A binder for this site on the DUF3072 domain-containing protein from Rhodobacterales has to meet nonpolar and charged surfaces at once. The mostly helical face displays phenylalanine, tryptophan and aliphatic side chains among both acidic and basic ones. Covering the nonpolar groups releases water, but covering a charge without supplying a partner is costly.

Target sequence: MQEEDPTDKILAFARHVGREGDAPETIARKRGWIDAAGRPTDEGHELLRSIEEQKAQDAVYRLDP

The binder is a 123-residue nanobody, starting from: EVQLVESGGGLVQAGGSLRLSCAASGFTYGITEYGWYRQAPGKQRVVVASIIVARRPRYSNSVKGRFTISRDNAKNTVYLQMNSLKPEDTAVYYCAKTEHPLGGGTWSQSIYWGQGTQVTVSS

Predicted structure:
Amino acid sequence: MQEEDPTDKILAFARHVGREGDAPETIARKRGWIDAAGRPTDEGHELLRSIEEQKAQDAVYRLDP
Amino acid sequence: EVQLVESGGGLVQAGGSLRLSCAASGFTYGITEYGWYRQAPGKQRVVVASIIVARRPRYSNSVKGRFTISRDNAKNTVYLQMNSLKPEDTAVYYCAKTEHPLGGGTWSQSIYWGQGTQVTVSS
């Protein structure tokens, strides 16, 4: 798998904060991160920005022992 | 050290309103989530309202339309406005801060609790 699609990053986080067995799409939609068509909302883009910041911080942390 | 201090609880008549505040201190790592939980005597602590990154909060069905969670990031403070209170809302209310750090490519979580504030709604 190459670079992860932005929506998939949101869904991975939704899976993380959701209960076992809950569909990540349902969680993300109820939280307002994606719309009915499955596309990121304005709030979803804000969450995505935070996710990207954490991934960048995690990558720097691992490269600078 | 993360500390959470709740205030604003008390005794109120049914139909009344209360505003709870939770002042958070300490620096943590990760995506931040705030929530209000409550625990009635003999029952499990359950989530009432939560908000994570986005401005669209989540509420339990029993409080939708009556309670509003909000946050002031500049003050590291989260609020719970409780309107149209009912006797069944009587409980100890807890503020919680959940951090969602990313480490080694894996999301994890850490939760921090306040000491709680009593809300009593008389009929």

All structures and binding outcomes here are predictions, with no affinity measurements behind them. Numbering is sequential along each chain, rather than by an antibody scheme. Every mutation is in the binder and is made on the reference, meaning the best design so far.

## Variant 1: E33Y/G104Y/Q109Y

In CDR1, E33 forms a salt bridge with target R31. In CDR3, the G104 backbone hydrogen-bonds to target D58, and Q109 grazes target H16. The predicted effect of making all three tyrosine is strongly unfavorable for binding.

No reliable pose emerges. Losing the salt bridge or crowding the loop could be responsible, but the mutations cannot be separated.

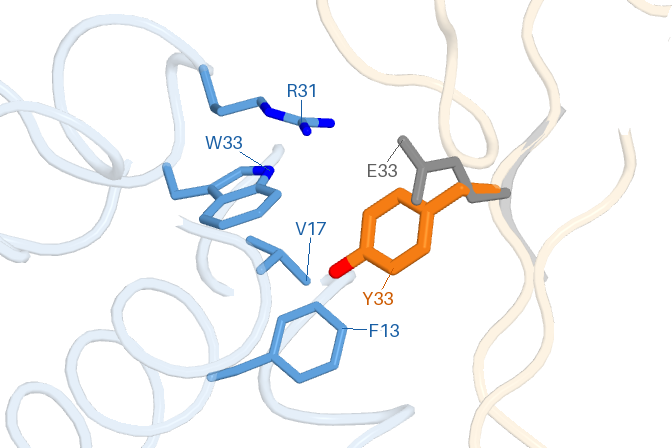
E33Y laid onto the reference pose near target F13, V17, R31 and W33, with the old side chain gray, the new one orange and target residues blue. Throughout, dashed lines are the polar contacts of just the one model drawn; only those that persist from model to model count as bonds in the text.

## Variant 2: A54Y/H100R/G105R

A54 in CDR2 lightly touches target E43 and E46. In CDR3, H100 rests against target F13 and H16, hydrogen-bonding to the latter, while the G105 backbone bonds to target D58. This variant's computed affinity is far lower than the reference's.

The complex is too uncertain to interpret, so no single mutation takes the blame.

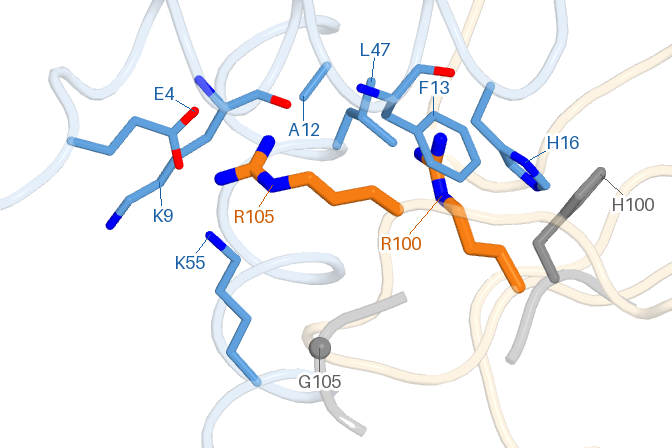
H100R and G105R laid onto the reference pose, with target E4, K9, A12, F13, H16, L47 and K55.

## Variant 3: R58L

R58 in CDR2 lies against target R31, bringing like charges together. With leucine here, the design is predicted to be a much poorer binder.

It has no dependable placement on the target. Removing an apparent repulsion is not enough in this background, and the contacts do not explain the loss.

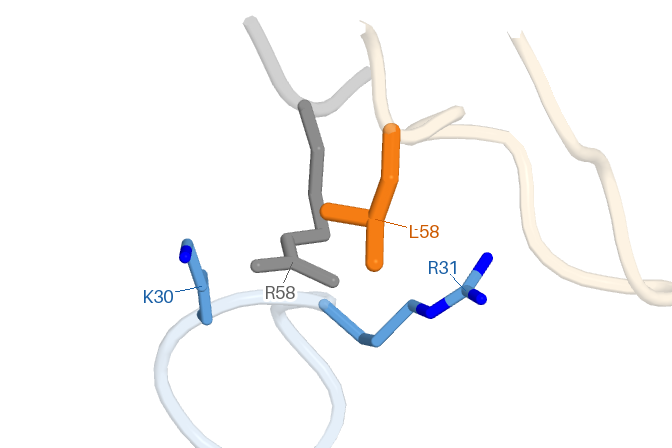
R58L beside target K30 and R31.

## Variant 4: Q109P

Binder Q109 makes only glancing contact with target H16. The change to proline sharply decreases modelled affinity.

The pose is unresolved. Proline restricts the backbone and removes its amide hydrogen, which may disturb neighboring binder S108, whose backbone bonds to target H16.

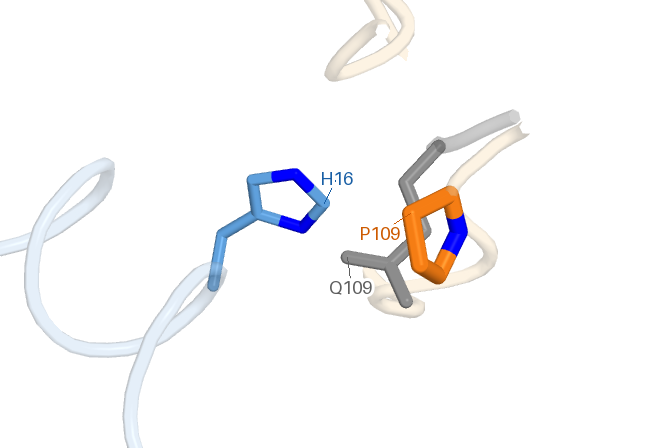
Q109P laid onto the reference pose near target H16.

## Variant 5: G30T

G30 in CDR1 just reaches target Q54. The computed effect of threonine is strongly unfavorable.

New contacts cannot be assigned. A β-branched residue might reshape the loop and displace binder I31 from target F13, S50 and I51.

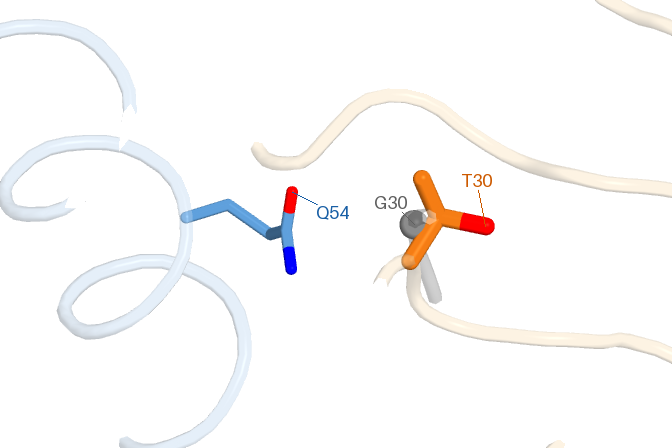
G30T laid onto the reference pose near target Q54.

## Variant 6: I52L

I52 in CDR2 sits against the rings of target F13 and W33. The leucine variant's predicted affinity is far below the reference's.

No trustworthy pose results. Since these side chains are similarly hydrophobic isomers, shape probably matters here.

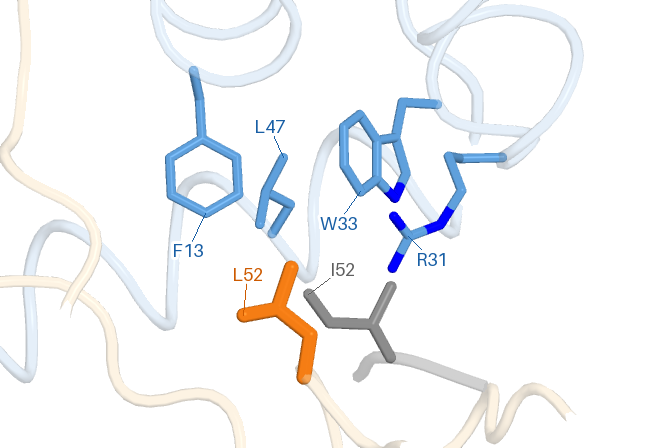
I52L among target F13, R31, W33 and L47.

## Variant 7: G104I

Binder G104 engages target D58 through its backbone. Isoleucine here is expected to make a much poorer binder, leaving the starting design as the reference.

The binding geometry is uncertain. Bulky β-branching may be hard to accommodate in this glycine-rich stretch.

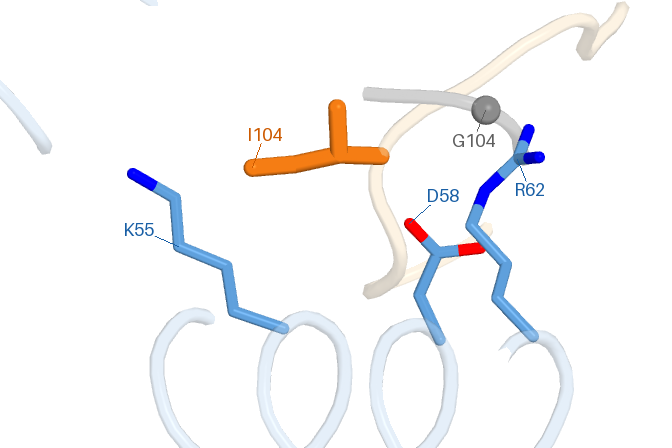
G104I laid onto the reference pose near target K55, D58 and R62.

## Variant 8: G103R

G103 in CDR3 skims target D58 and R62. The change to arginine increases predicted affinity, and this variant becomes the reference.

R103 only brushes target D58 and Y61, with no salt bridge, and binder R56 loses its backbone hydrogen bond to target E43. These contacts leave the gain unexplained.

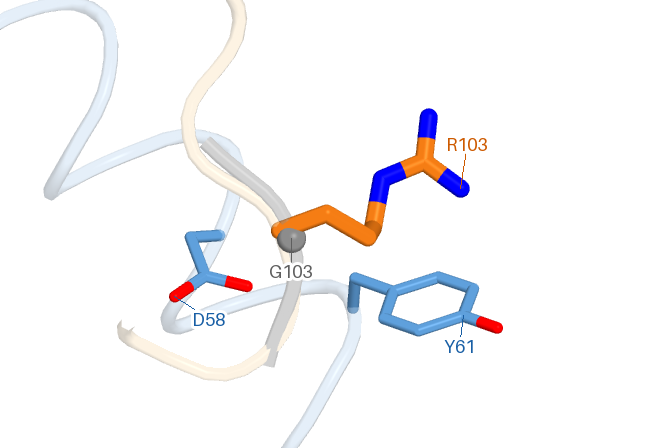
G103R near target D58 and Y61.

## Variant 9: L102R

L102 in CDR3 lies along target Q54, K55 and D58, and its backbone bonds to that glutamine. The modelled effect of arginine is unfavorable, so leucine stays.

R102 forms a salt bridge with target D58 and still touches K55, but gives up the contacts with target Q54. An exposed ion pair may not repay the lost packing and hydrogen bond.

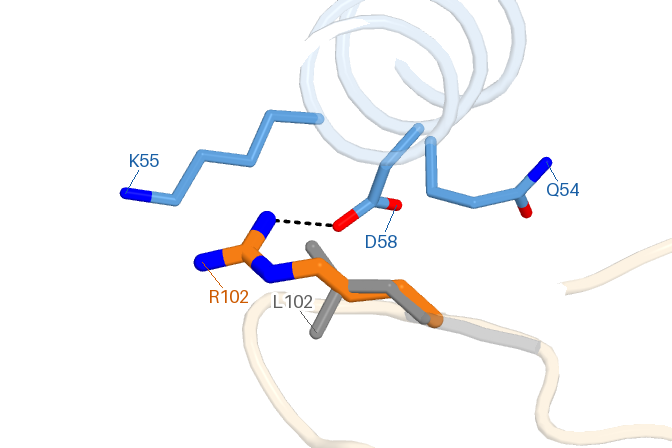
L102R beside target Q54, K55 and D58.

## Variant 10: I52F/R58L/P101R

Binder I52 touches target F13 and W33, R58 abuts target R31, and P101 in CDR3 grazes target Q54. The variant's computed affinity is higher than the reference's, and all three mutations carry forward.

F52 spans target F13, V17, R31 and W33. L58 rests on target K30 and R31 without a competing charge, while R101 remains peripheral. Binder S50 gains a hydrogen bond to target R31, and binder R55 engages target L47 and the E46 backbone. Binder S108 loses its bond to target H16.

Broader aromatic packing is a plausible contributor, though it is not isolated. R58L, damaging alone in the starting design, is at least tolerated in this setting.

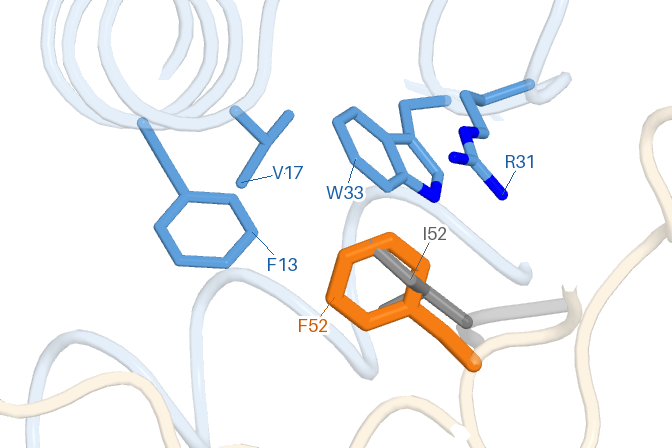
I52F among target F13, V17, R31 and W33.

## Variant 11: G104N

The backbone of binder G104 still bonds to target D58. With asparagine, predicted binding is on par with the reference, which keeps glycine.

N104 preserves that bond, though binder R55 loses its packing against target L47. Asparagine adopts glycine-like backbone angles more readily than isoleucine, which might explain the contrast with G104I, but the backgrounds also differ.

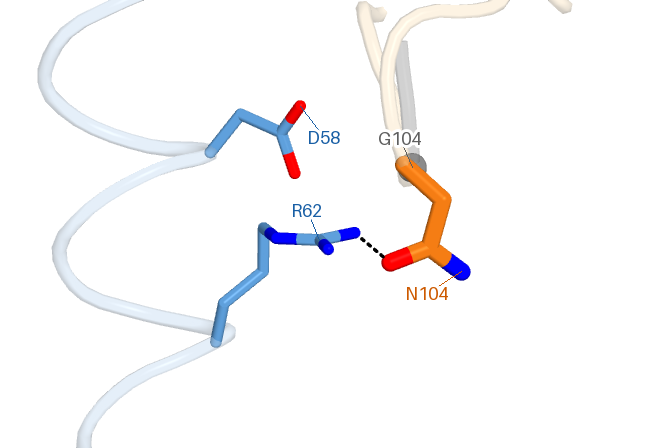
G104N near target D58 and R62.

## Variant 12: R55G

R55 in CDR2 leans on target W33 and L47 and hydrogen-bonds to the backbone of target E46. Removing its side chain increases modelled affinity, and R55G joins the reference.

The G55 backbone bonds to target E43. Binder A54 gains a backbone hydrogen bond to target W33 and packing against E46, while binder S50 adds a backbone bond to target R31. Glycine seems to let the loop settle where its main chain can do more of the binding.

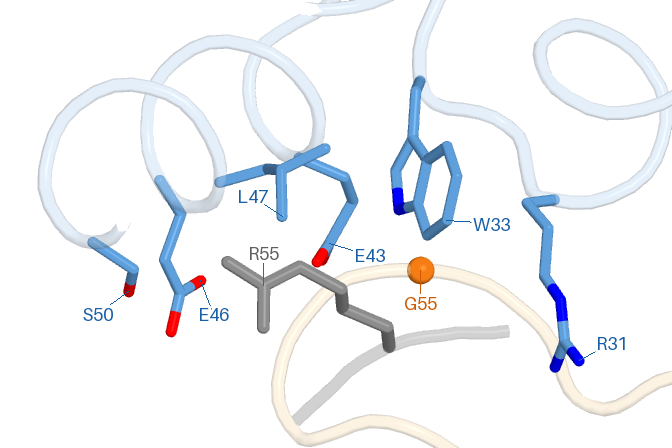
R55G with target R31, W33, E43, E46, L47 and S50.

## Variant 13: F52D

Binder F52 covers target F13, V17, R31 and W33. With aspartate, predicted affinity is far lower, so phenylalanine stays.

D52 hydrogen-bonds to target W33, but the packing disappears, along with the bonds from binder S50 and A54 to target R31 and W33. Binder Y29 gains a backbone bond to target Q54. Placing a charge on this largely nonpolar patch probably costs hydration and loosens CDR2.

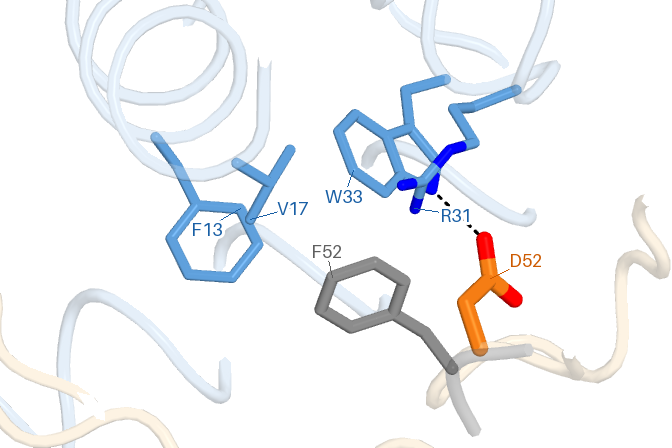
F52D among target F13, V17, R31 and W33.

## Variant 14: A54F/R56F/L102Y

Binder A54 contacts target W33, E46 and L47, and L102 contacts target Q54 and K55. R56 in CDR2 bonds to the backbone of target R29 and K30, and holds target R31 through packing and main-chain bonds. The computed effect of the three aromatics is neutral, and none is kept.

F54 adds contact with target E43, F56 with target G32, and Y102 with target D58. Their backbone bonds persist, but the arginine's side-chain bonds vanish. Gains and losses may cancel, or each may be small.

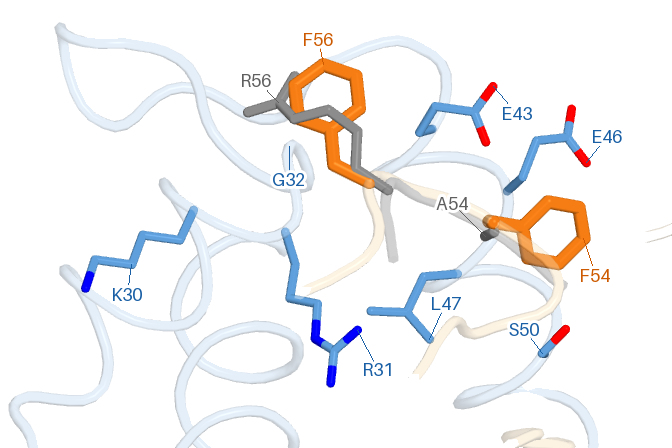
R56F and A54F with target K30, R31, G32, E43, E46, L47 and S50.

## Variant 15: H100W

Binder H100 nestles against target F13, H16 and V17 and hydrogen-bonds to that histidine. Tryptophan is predicted to make a poorer binder and is not retained.

W100 keeps target F13 and V17 but loses H16 entirely. The smaller ring appears better placed to combine packing with a polar contact.

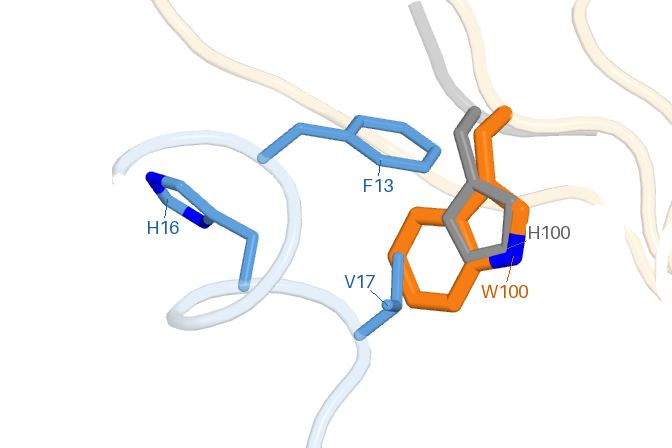
H100W beside target F13, H16 and V17.

## Variant 16: R56T

Binder R56 reaches the backbone of target R29 and K30 with its side chain and bonds to target R31 with its main chain. Threonine leaves modelled affinity essentially unaltered, and the reference stands.

T56 keeps the packing and backbone bonds with target R31 while losing the others. As with phenylalanine, this suggests that the main chain matters most here.

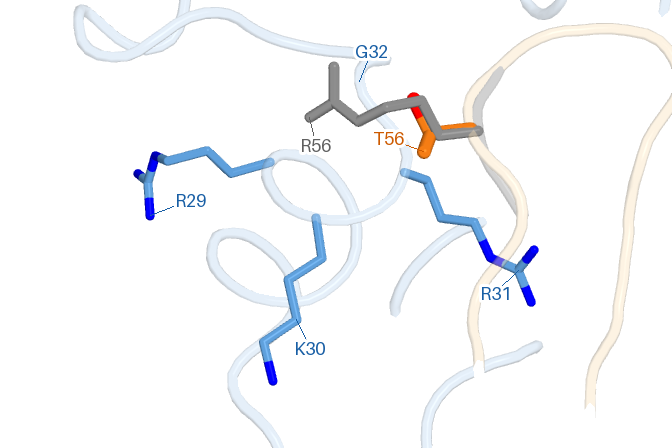
R56T beside target R29, K30, R31 and G32.

## What this target wants

The best design overall carries I52F/R55G/R58L/P101R/G103R. It has a confidently modelled interface and is predicted to bind far better than the start.

Final sequence: EVQLVESGGGLVQAGGSLRLSCAASGFTYGITEYGWYRQAPGKQRVVVASIFVAGRPLYSNSVKGRFTISRDNAKNTVYLQMNSLKPEDTAVYYCAKTEHRLRGGTWSQSIYWGQGTQVTVSS

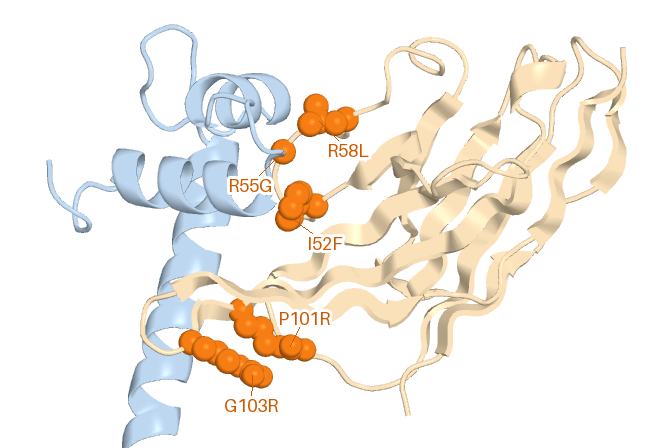
The final complex, with the target pale blue, the binder pale orange and side chains that differ from the start as orange spheres.

The predictions favor surrounding target F13 with binder I31, F52, H100 and W107. Phenylalanine at 52 belongs to the best combination, and histidine at 100 supplies both packing and a hydrogen bond to target H16. The roles of I31 and W107 rest on modelled contacts alone.

Around target R31, the favored arrangement offers a salt bridge from binder E33, hydrogen bonds from binder S50 and the backbone at 56, and uncharged packing from L58 in this sequence context. Glycine at binder position 55 appears to help CDR2 make backbone bonds, while 56 accepts varied side chains. In CDR3, the models favor a residue at 102 that packs along target Q54, as leucine does, and an adaptable backbone at 104 and 105 facing target D58.

The predictions argue against aspartate at binder position 52, tryptophan at 100 and arginine at 102. At least in the starting background, they also disfavor G30T, I52L, G104I, Q109P and R58L alone. A new salt bridge or hydrogen bond is not expected to help here when it displaces well-fitted packing.